Our starting design was an antibody Fv bound to a bacteriocin resistance YdeI/OmpD-like protein, lying across a helical surface and the neighboring N-terminal loop. Every structure and effect here was predicted, with no input from binding measurements.

The target sequence was: MPSKNISEGVVHRLPNDLRKTLLADENTLELWENITPLARNEWICWVEDAKREDTRLKRINRVSSDLKAGKRRPCCWPGCPHRKK

The starting design was: VH: DVQLQESGPSLVKPSQTLSLTCSVTGDSNTSRAWSWIRKFPGNRLEYMGYVAYYGRTFYNPSLKSRISITRDTSKNQYYLDLNSVTTEDTATYYCANRLGEYWGQGTLVTVSA VL: DIVLTQSPATLSVTPGNSVSLSCRASQSIDDELHWYQQKSHESPRLLIKAANKRESGIPSRFSGSGSGTDFTLSINSVETEDFGMYFCQQALELPLTFGGGTKLEIK

Here is the predicted structure of the unmutated complex.
């Protein structure tokens, strides 16, 4: 399987808007690459769970700030319902 | 201003190890990943690999474990070792950050008996 | 590996005229295509990232377009300092790969 330049989740692909935000800030990118595939999957699923575009954008920005604050997974979220494949 | 400088020998004999250093100055960002890229005669560019600040690496499979990229973050220096070189490894070698925003001036390495 | 095919290999142009340089990917790379300029005896310089995002300090006569497999770098009103090599590079999959380049030269 070809490796992606930016790591993805276990069952979730990295959506383009989140990918762009990760690429815009090399510190955030390195933190993203340094968490587990399962953790990346939780962040992606949480971003995609947003119903509104403005909420989605807020969550994308929150991925960056929370990673920089040392968070490994989205706070106060029940977790990805799309469990292991 | 972020500046990158490659250093090392300009002539290496076949079967030896090519070793280069990338020195980075003027960079306030402490978590970048740094890449090595080479340009062969005839203008073909090849991405060789990277080392992340936290130590994770990627190596181009075309280099078949001949490659090692390491770092000394206290000196802000990044090192390329390419083992068992042949004349086909003659190229200009560049270091760059992973996102391609900053490049060194390049250093020509000739592999010749 | 993703192959990038650049055409033409050489493009001769009189300063003041406009040109377009092509890069075609062997599979979809979304918008993960970057353009570099390399003049004689210089290192590569990032011009355009993500198909159409001009880097800071790059003159507005440079623009990029395309997505998927077909990408174009356009230079409006070529200036004498624009002559040199142009490379596209995909950043979607490892290993990152470069096109073979287009040489832009004076007619």

Numbering runs sequentially along each chain, rather than by an antibody scheme, and residues without a chain label are the target's. The heavy chain met a largely acidic patch around Glu26, Asn27 and Glu30. The light chain set acidic side chains against Arg19 and Lys20, while its third binding loop followed the target from Pro2 to Asn5.

## Mutant 1

We began with heavy-chain tyrosine 53 to tryptophan and asparagine 97 to arginine, plus light-chain aspartate 30 to glycine. The change was predicted to hurt binding badly. No reliable complex emerged, so we could only suspect the cost of disturbing heavy-chain Asn97's hydrogen bond to Glu26 and light-chain Asp30's salt bridge to Arg19.

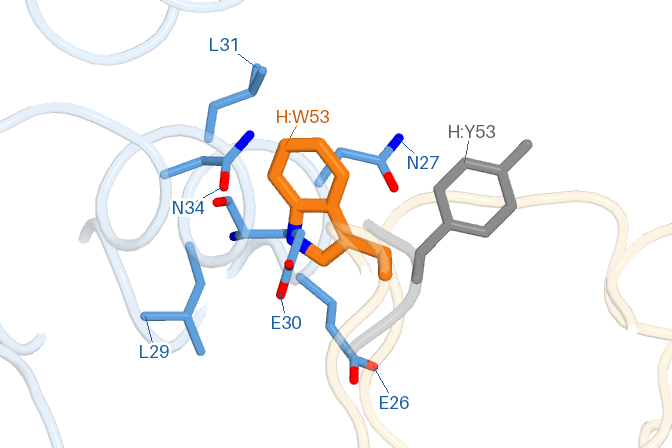
Heavy-chain tyrosine 53 to tryptophan, overlaid on the earlier pose near Glu30 and Asn34, with the old side chain gray, the new orange and target residues blue. Dashes in these pictures mark polar contacts in a single prediction; the description keeps to bonds found in a majority of the models.

## Mutant 2

Next came heavy-chain asparagine 29 to glycine, alanine 52 to threonine and tyrosine 54 to phenylalanine. Introduced together, they severely impaired predicted binding. The originals had hydrogen-bonded to Asn27, grazed Glu30 and rested against Glu30 and Asn34, respectively. The mutant's placement was too uncertain to explain the loss.

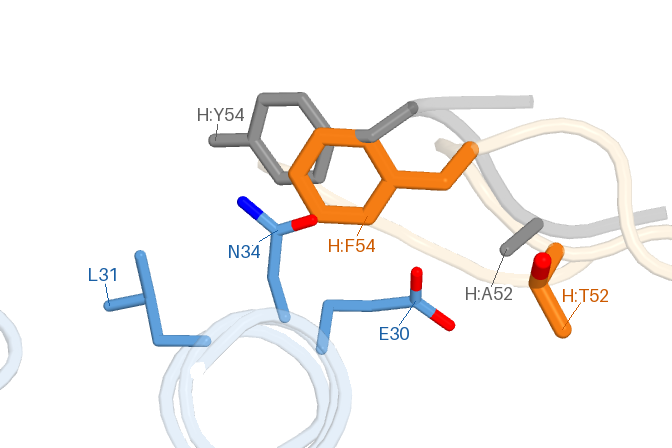
Heavy-chain tyrosine 54 to phenylalanine and alanine 52 to threonine, with target Glu30, Leu31 and Asn34.

## Mutant 3

Heavy-chain alanine 33 to leucine, tyrosine 53 to asparagine and arginine 56 to leucine accompanied light-chain leucine 92 to phenylalanine. The model flagged this as probably far looser than the working design, our best so far. It offered no trustworthy pose, but leucine could not have kept heavy-chain Arg56's salt bridge to Glu30.

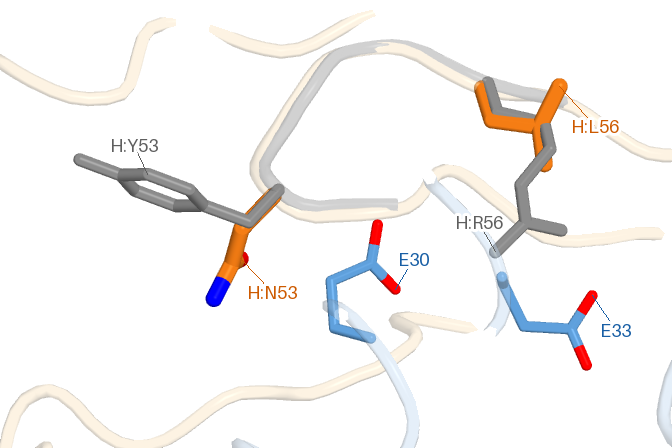
Heavy-chain arginine 56 to leucine and tyrosine 53 to asparagine, overlaid on the earlier pose beside Glu30 and Glu33.

## Mutant 4

We combined heavy-chain alanine 33 to glutamate and asparagine 97 to tyrosine with light-chain leucine 94 to phenylalanine. Set against the working design, this was a much weaker predicted binder. It could not be placed reliably. Heavy-chain Ala33's backbone had bonded to Glu26, so a glutamate there may have met repulsion.

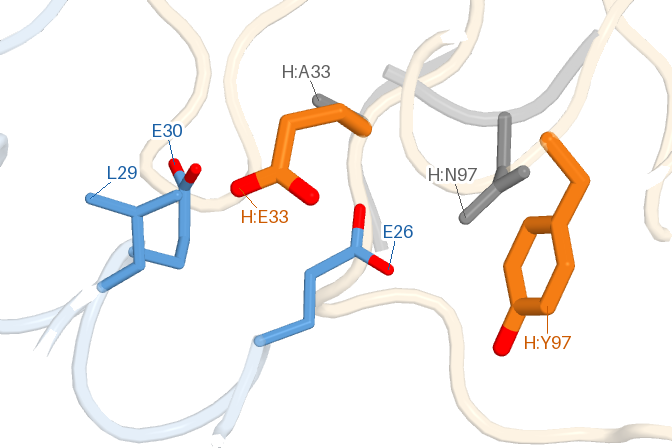
Heavy-chain alanine 33 to glutamate and asparagine 97 to tyrosine, overlaid on the earlier pose near Glu26 and Glu30.

## Mutant 5

For heavy-chain asparagine 29 to aspartate, tyrosine 53 to phenylalanine and leucine 99 to asparagine, predicted binding was lower. The aspartate lost the hydrogen bond to Asn27, and the phenylalanine only brushed Glu30. Heavy-chain Leu99 had leaned on Glu26, which its polar replacement hardly reached.

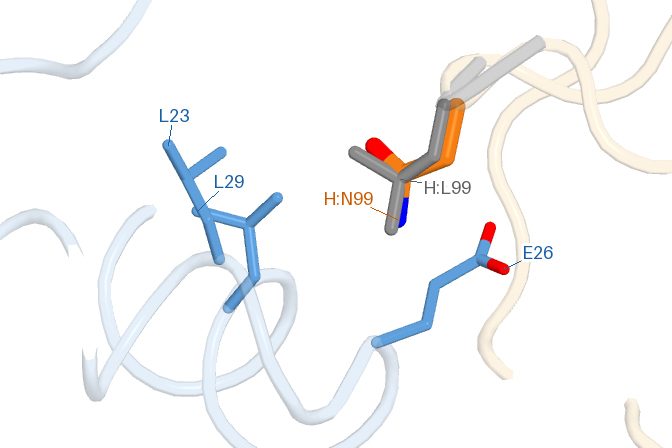
Heavy-chain leucine 99 to asparagine, with target Leu23, Glu26 and Leu29.

## Mutant 6

Then came heavy-chain tyrosine 54 to phenylalanine and arginine 56 to lysine, with light-chain glutamate 93 to tyrosine. The change helped predicted binding. The phenylalanine added contact with Leu31, a natural partner for a nonpolar ring, and the lysine bridged to Glu33 instead of Glu30. The light-chain tyrosine traded a salt bridge with Lys4 for packing against it. Heavy-chain Tyr53 also gained packing and a backbone hydrogen bond to Glu30. This became the working design.

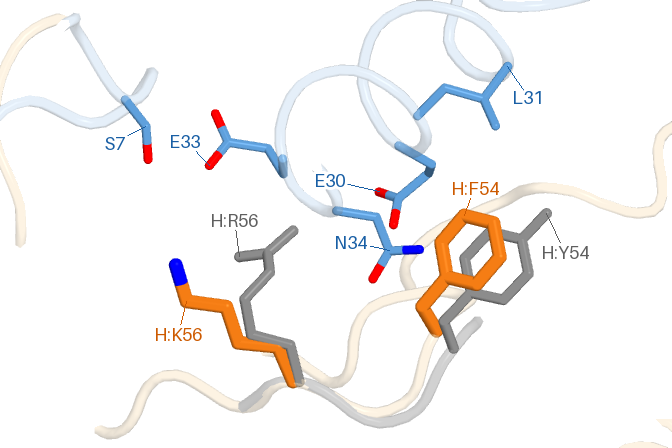
Heavy-chain tyrosine 54 to phenylalanine and arginine 56 to lysine, with target Glu30, Leu31, Glu33 and Asn34.

## Mutant 7

We introduced heavy-chain alanine 33 to serine and glutamate 101 to threonine, with light-chain lysine 53 to glutamate. Together they improved predicted binding. The serine moved its backbone bond from Glu26 to Glu30 and added a side-chain bond, although heavy-chain Arg98 lost a salt bridge there. The threonine removed a negative charge near Glu26, and the new light-chain glutamate paired with Lys20. Better charge matching probably contributed, and we carried all three forward.

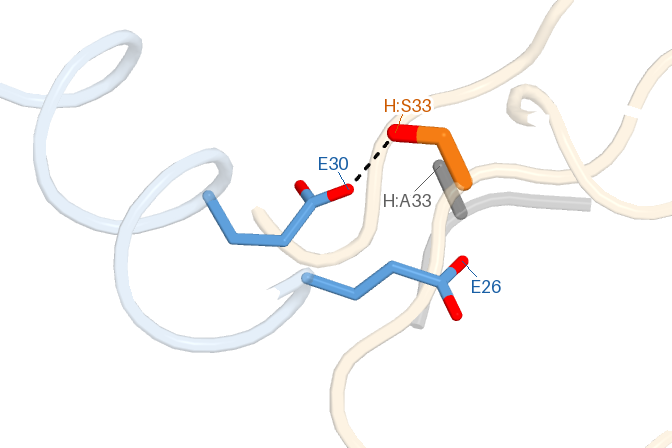
Heavy-chain alanine 33 to serine, with target Glu26 and Glu30.

## Mutant 8

Heavy-chain phenylalanine 54 to tyrosine joined light-chain aspartate 30 to serine and glutamate 32 to isoleucine. This came out as probably looser than the working design. The tyrosine left Glu30 and Leu31 for Glu33. Both light-chain positions gave up salt bridges to Arg19, and a new hydrogen bond to Asn16 and packing with Leu23 apparently did not compensate.

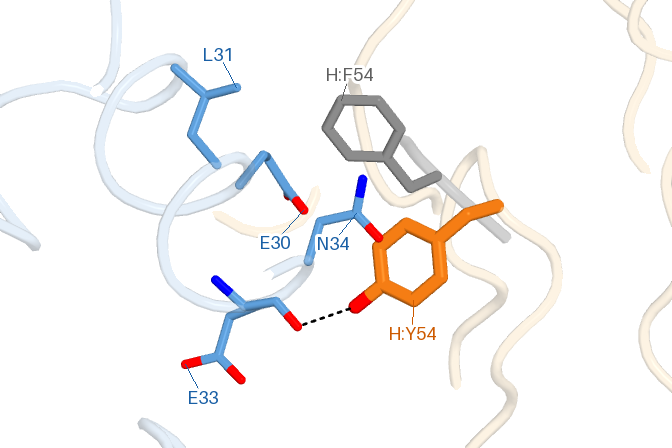
Heavy-chain phenylalanine 54 to tyrosine, with target Glu30, Leu31, Glu33 and Asn34.

## Mutant 9

Here we had heavy-chain tyrosine 53 to phenylalanine, with light-chain asparagine 52 to serine and alanine 91 to valine. The mutant was a roughly equivalent predicted binder, and we kept the working design. The phenylalanine preserved the Glu30 contacts, the serine stayed clear of the target, and the valine retained the bond to Asn5. Backbone hydrogen bonds can survive a change of side chain.

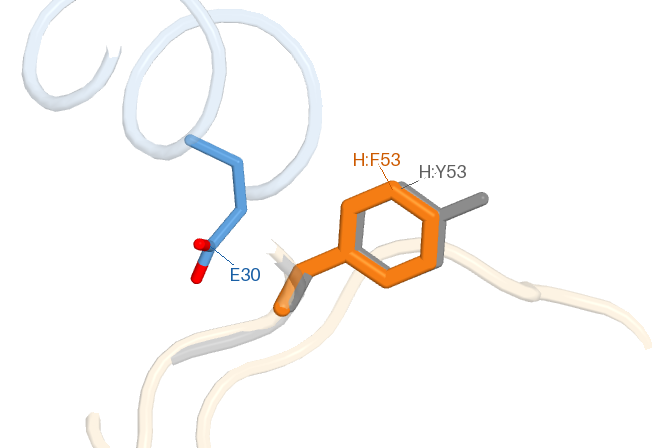
Heavy-chain tyrosine 53 to phenylalanine, beside target Glu30.

## Mutant 10

For heavy-chain arginine 32 to phenylalanine and tyrosine 53 to phenylalanine, with light-chain leucine 92 to glutamate, computed binding fell. The glutamate gained a salt bridge to Lys4, but heavy-chain position 32 lost its own to Glu26, perhaps the more valuable pairing. Heavy-chain Lys56 also let go of Ser7 and Glu33.

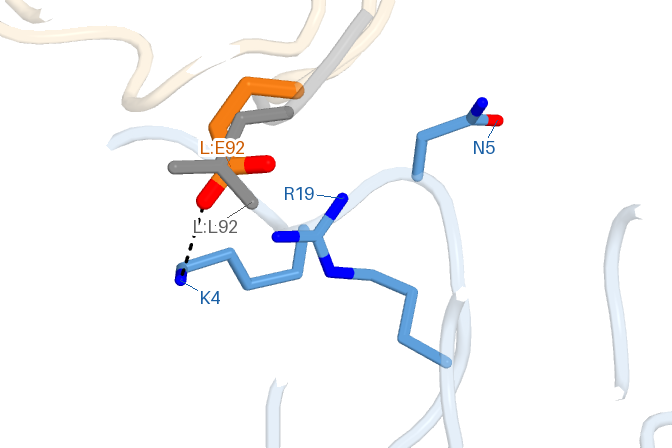
Light-chain leucine 92 to glutamate, with target Lys4, Asn5 and Arg19.

## Mutant 11

We tried heavy-chain asparagine 29 to aspartate and leucine 99 to glutamine, with light-chain aspartate 31 to glutamate. The change hurt predicted binding considerably. The new aspartate sat near Glu26, like charge against like, while the glutamine bonded to Leu23's backbone and the glutamate switched from Lys20 to Arg19. The pose shifted, and heavy-chain Ser33 lost its backbone bond to Glu30.

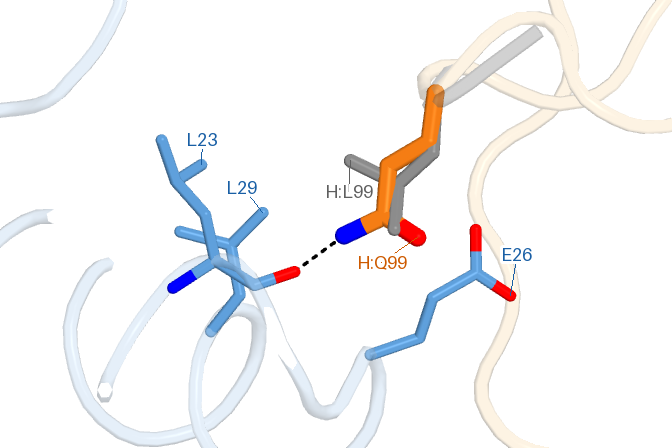
Heavy-chain leucine 99 to glutamine, with target Leu23, Glu26 and Leu29.

## Mutant 12

Heavy-chain alanine 52 to proline and arginine 98 to lysine came with light-chain aspartate 30 to threonine and glutamate 53 to aspartate. These sharply impaired modelled binding. The lysine kept a bond to Asn5 but lost the one to its backbone. The light-chain salt bridges from these positions to Arg19 and Lys20 vanished, the latter perhaps because aspartate was too short.

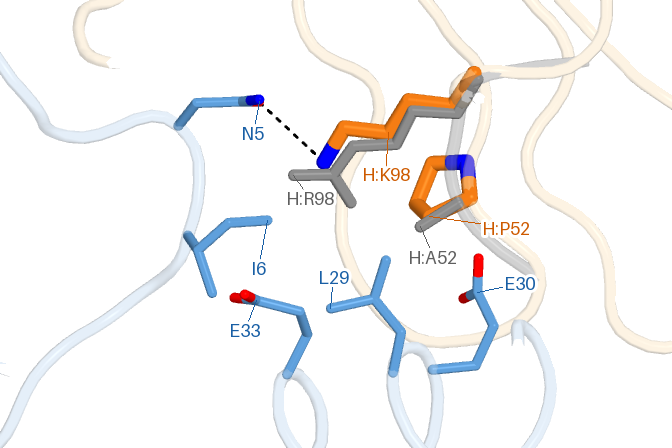
Heavy-chain arginine 98 to lysine and alanine 52 to proline, with target Asn5 and Glu30.

## Mutant 13

We paired heavy-chain arginine 32 to glutamine and tyrosine 53 to phenylalanine with light-chain leucine 92 to glutamine and leucine 94 to tyrosine. The prediction was for much looser binding. No dependable pose remained to inspect. Removing the charge facing Glu26, or crowding light-chain Leu94's site against Lys4 and Asn5, might have contributed.

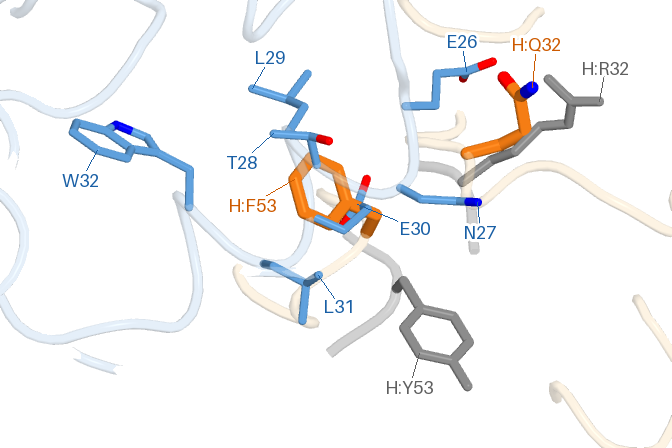
Heavy-chain tyrosine 53 to phenylalanine and arginine 32 to glutamine, overlaid on the earlier pose near Glu26 and Glu30.

## Mutant 14

Next were heavy-chain alanine 52 to serine and phenylalanine 58 to asparagine, with light-chain glutamate 55 to leucine and leucine 92 to tryptophan. Against the working design, this was a stronger predicted binder. The tryptophan kept the Lys4 and Asn5 contacts and also reached Arg19, whose flat, charged group suits an aromatic face. That was a plausible cause, though never isolated, since the other substitutions made little or no contact. Heavy-chain Lys56 lost Ser7 and Glu33, suggesting those contacts were dispensable. We adopted all four substitutions.

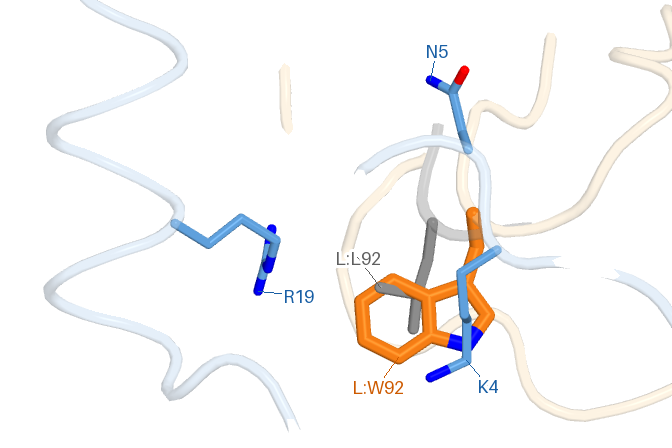
Light-chain leucine 92 to tryptophan, with target Lys4, Asn5 and Arg19.

## Mutant 15

For heavy-chain asparagine 29 to isoleucine, with light-chain tryptophan 92 to tyrosine and leucine 94 to asparagine, expected binding was far lower. The smaller ring missed Arg19. The new asparagine exchanged packing for hydrogen bonds from Ser3 to Asn5, which may not have repaid the cost of shedding water. Backbone bonds to Glu30 and Asn5 disappeared elsewhere.

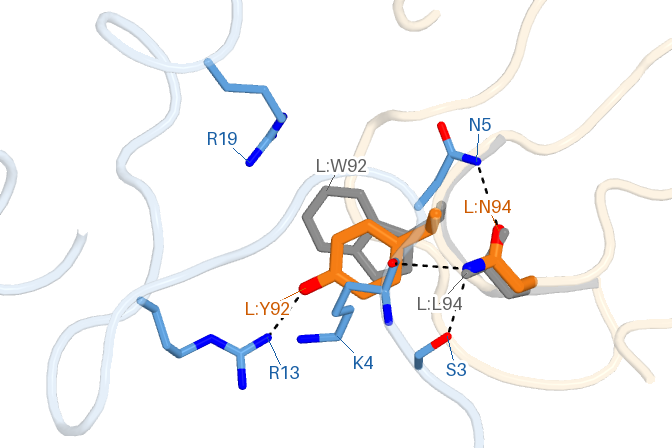
Light-chain leucine 94 to asparagine and tryptophan 92 to tyrosine, with target Ser3, Lys4, Asn5 and Arg19.

## Mutant 16

Heavy-chain asparagine 29 to glycine, tyrosine 53 to phenylalanine and leucine 99 to arginine accompanied light-chain tryptophan 92 to leucine. The change hurt predicted binding. The arginine gained a salt bridge to Glu26 and bonds to the backbone of Leu23 and Ala24, but the light-chain leucine lost Arg19. Again, added polar contacts did not guarantee a gain.

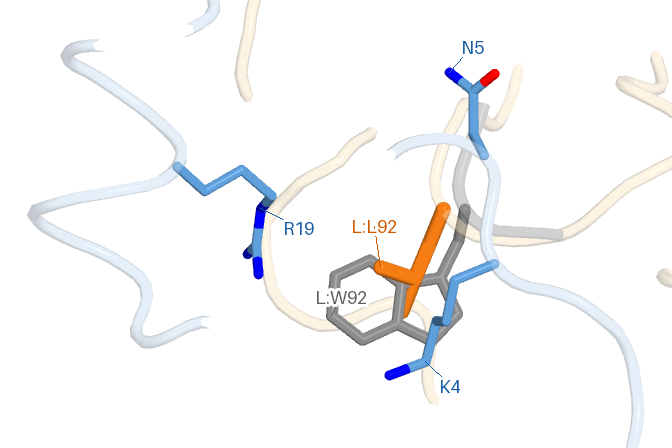
Light-chain tryptophan 92 to leucine, with target Lys4, Asn5 and Arg19.

## Mutant 17

We introduced heavy-chain serine 31 to methionine and serine 33 to glycine, with light-chain tyrosine 93 to phenylalanine. They had little effect on predicted binding, so the working design stayed. The methionine extended from Asn27 to Glu30 and Leu31, and heavy-chain Arg98 bridged to Glu30, perhaps offsetting the lost serine side-chain bond there. The phenylalanine still lay against Pro2 and Lys4.

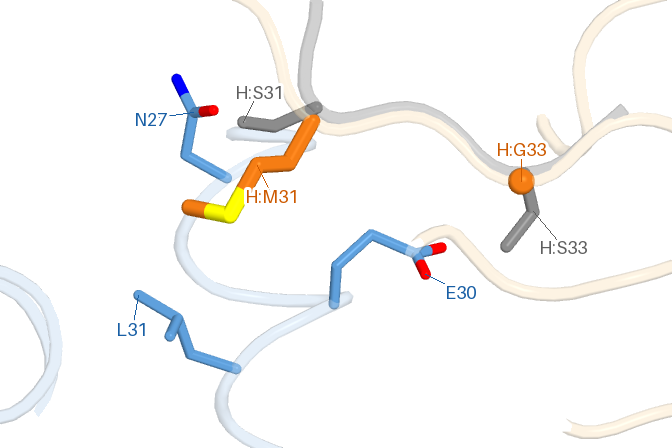
Heavy-chain serine 31 to methionine and serine 33 to glycine, with target Asn27, Glu30 and Leu31.

## Mutant 18

Heavy-chain leucine 99 to arginine joined light-chain tryptophan 92 to leucine, leucine 94 to isoleucine and leucine 96 to proline. The model flagged this as probably far looser. The arginine again bridged to Glu26, and the isoleucine kept its packing, but light-chain position 92 lost Arg19. The proline scarcely met Asn5, and heavy-chain Arg98 lost a hydrogen bond to that same residue.

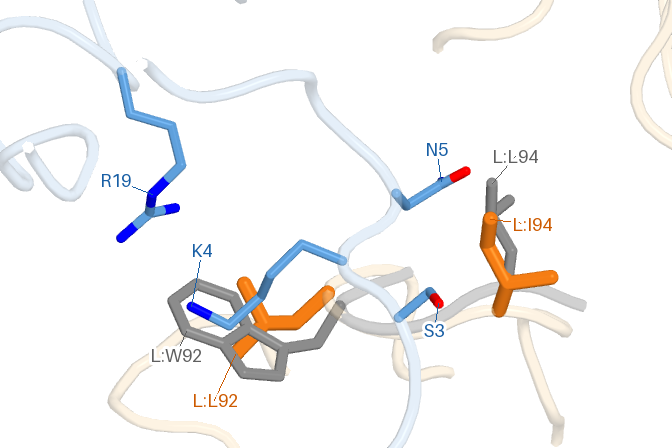
Light-chain leucine 94 to isoleucine and tryptophan 92 to leucine, with target Ser3, Lys4, Asn5 and Arg19.

## What this target wants

The best design was mutant 14, which also carried the substitutions of mutants 6 and 7. It was predicted to bind far better than the start, with a confidently modelled interface.

Its sequence was: VH: DVQLQESGPSLVKPSQTLSLTCSVTGDSNTSRSWSWIRKFPGNRLEYMGYVSYFGKTNYNPSLKSRISITRDTSKNQYYLDLNSVTTEDTATYYCANRLGTYWGQGTLVTVSA VL: DIVLTQSPATLSVTPGNSVSLSCRASQSIDDELHWYQQKSHESPRLLIKAANERLSGIPSRFSGSGSGTDFTLSINSVETEDFGMYFCQQAWYLPLTFGGGTKLEIK

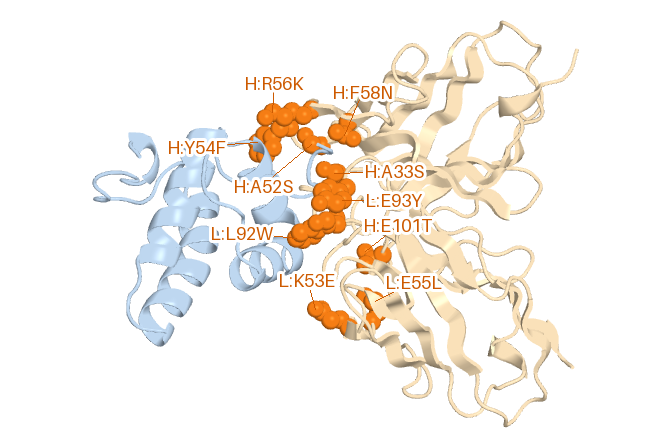
The final complex, with the target pale blue, the binder pale orange and side chains that differ from the start as orange spheres.

Because substitutions always came in groups, our preferences for single positions remained inferences. On the heavy chain, the predictions favored Arg32, Asn97 and Leu99 around Glu26, combining positive charge, hydrogen bonding and packing. They favored a small residue at position 33 and an aromatic at 53 against Glu30, Phe54 reaching Leu31, and Arg98 holding Asn5.

On the light chain, they favored acidic residues at 30, 31, 32 and 53 facing Arg19 and Lys20. Along the target's N-terminal loop, they favored Trp92 spanning Lys4 and Arg19, an aromatic at 93, and leucines at 94 and 96, with the backbone bonds to Ser3 and Asn5 intact.

They argued against negative charge near Glu26, against giving up salt bridges to Arg19 and Lys20, and against replacing heavy-chain Leu99 or light-chain Leu94, even where a polar side chain offered new hydrogen bonds.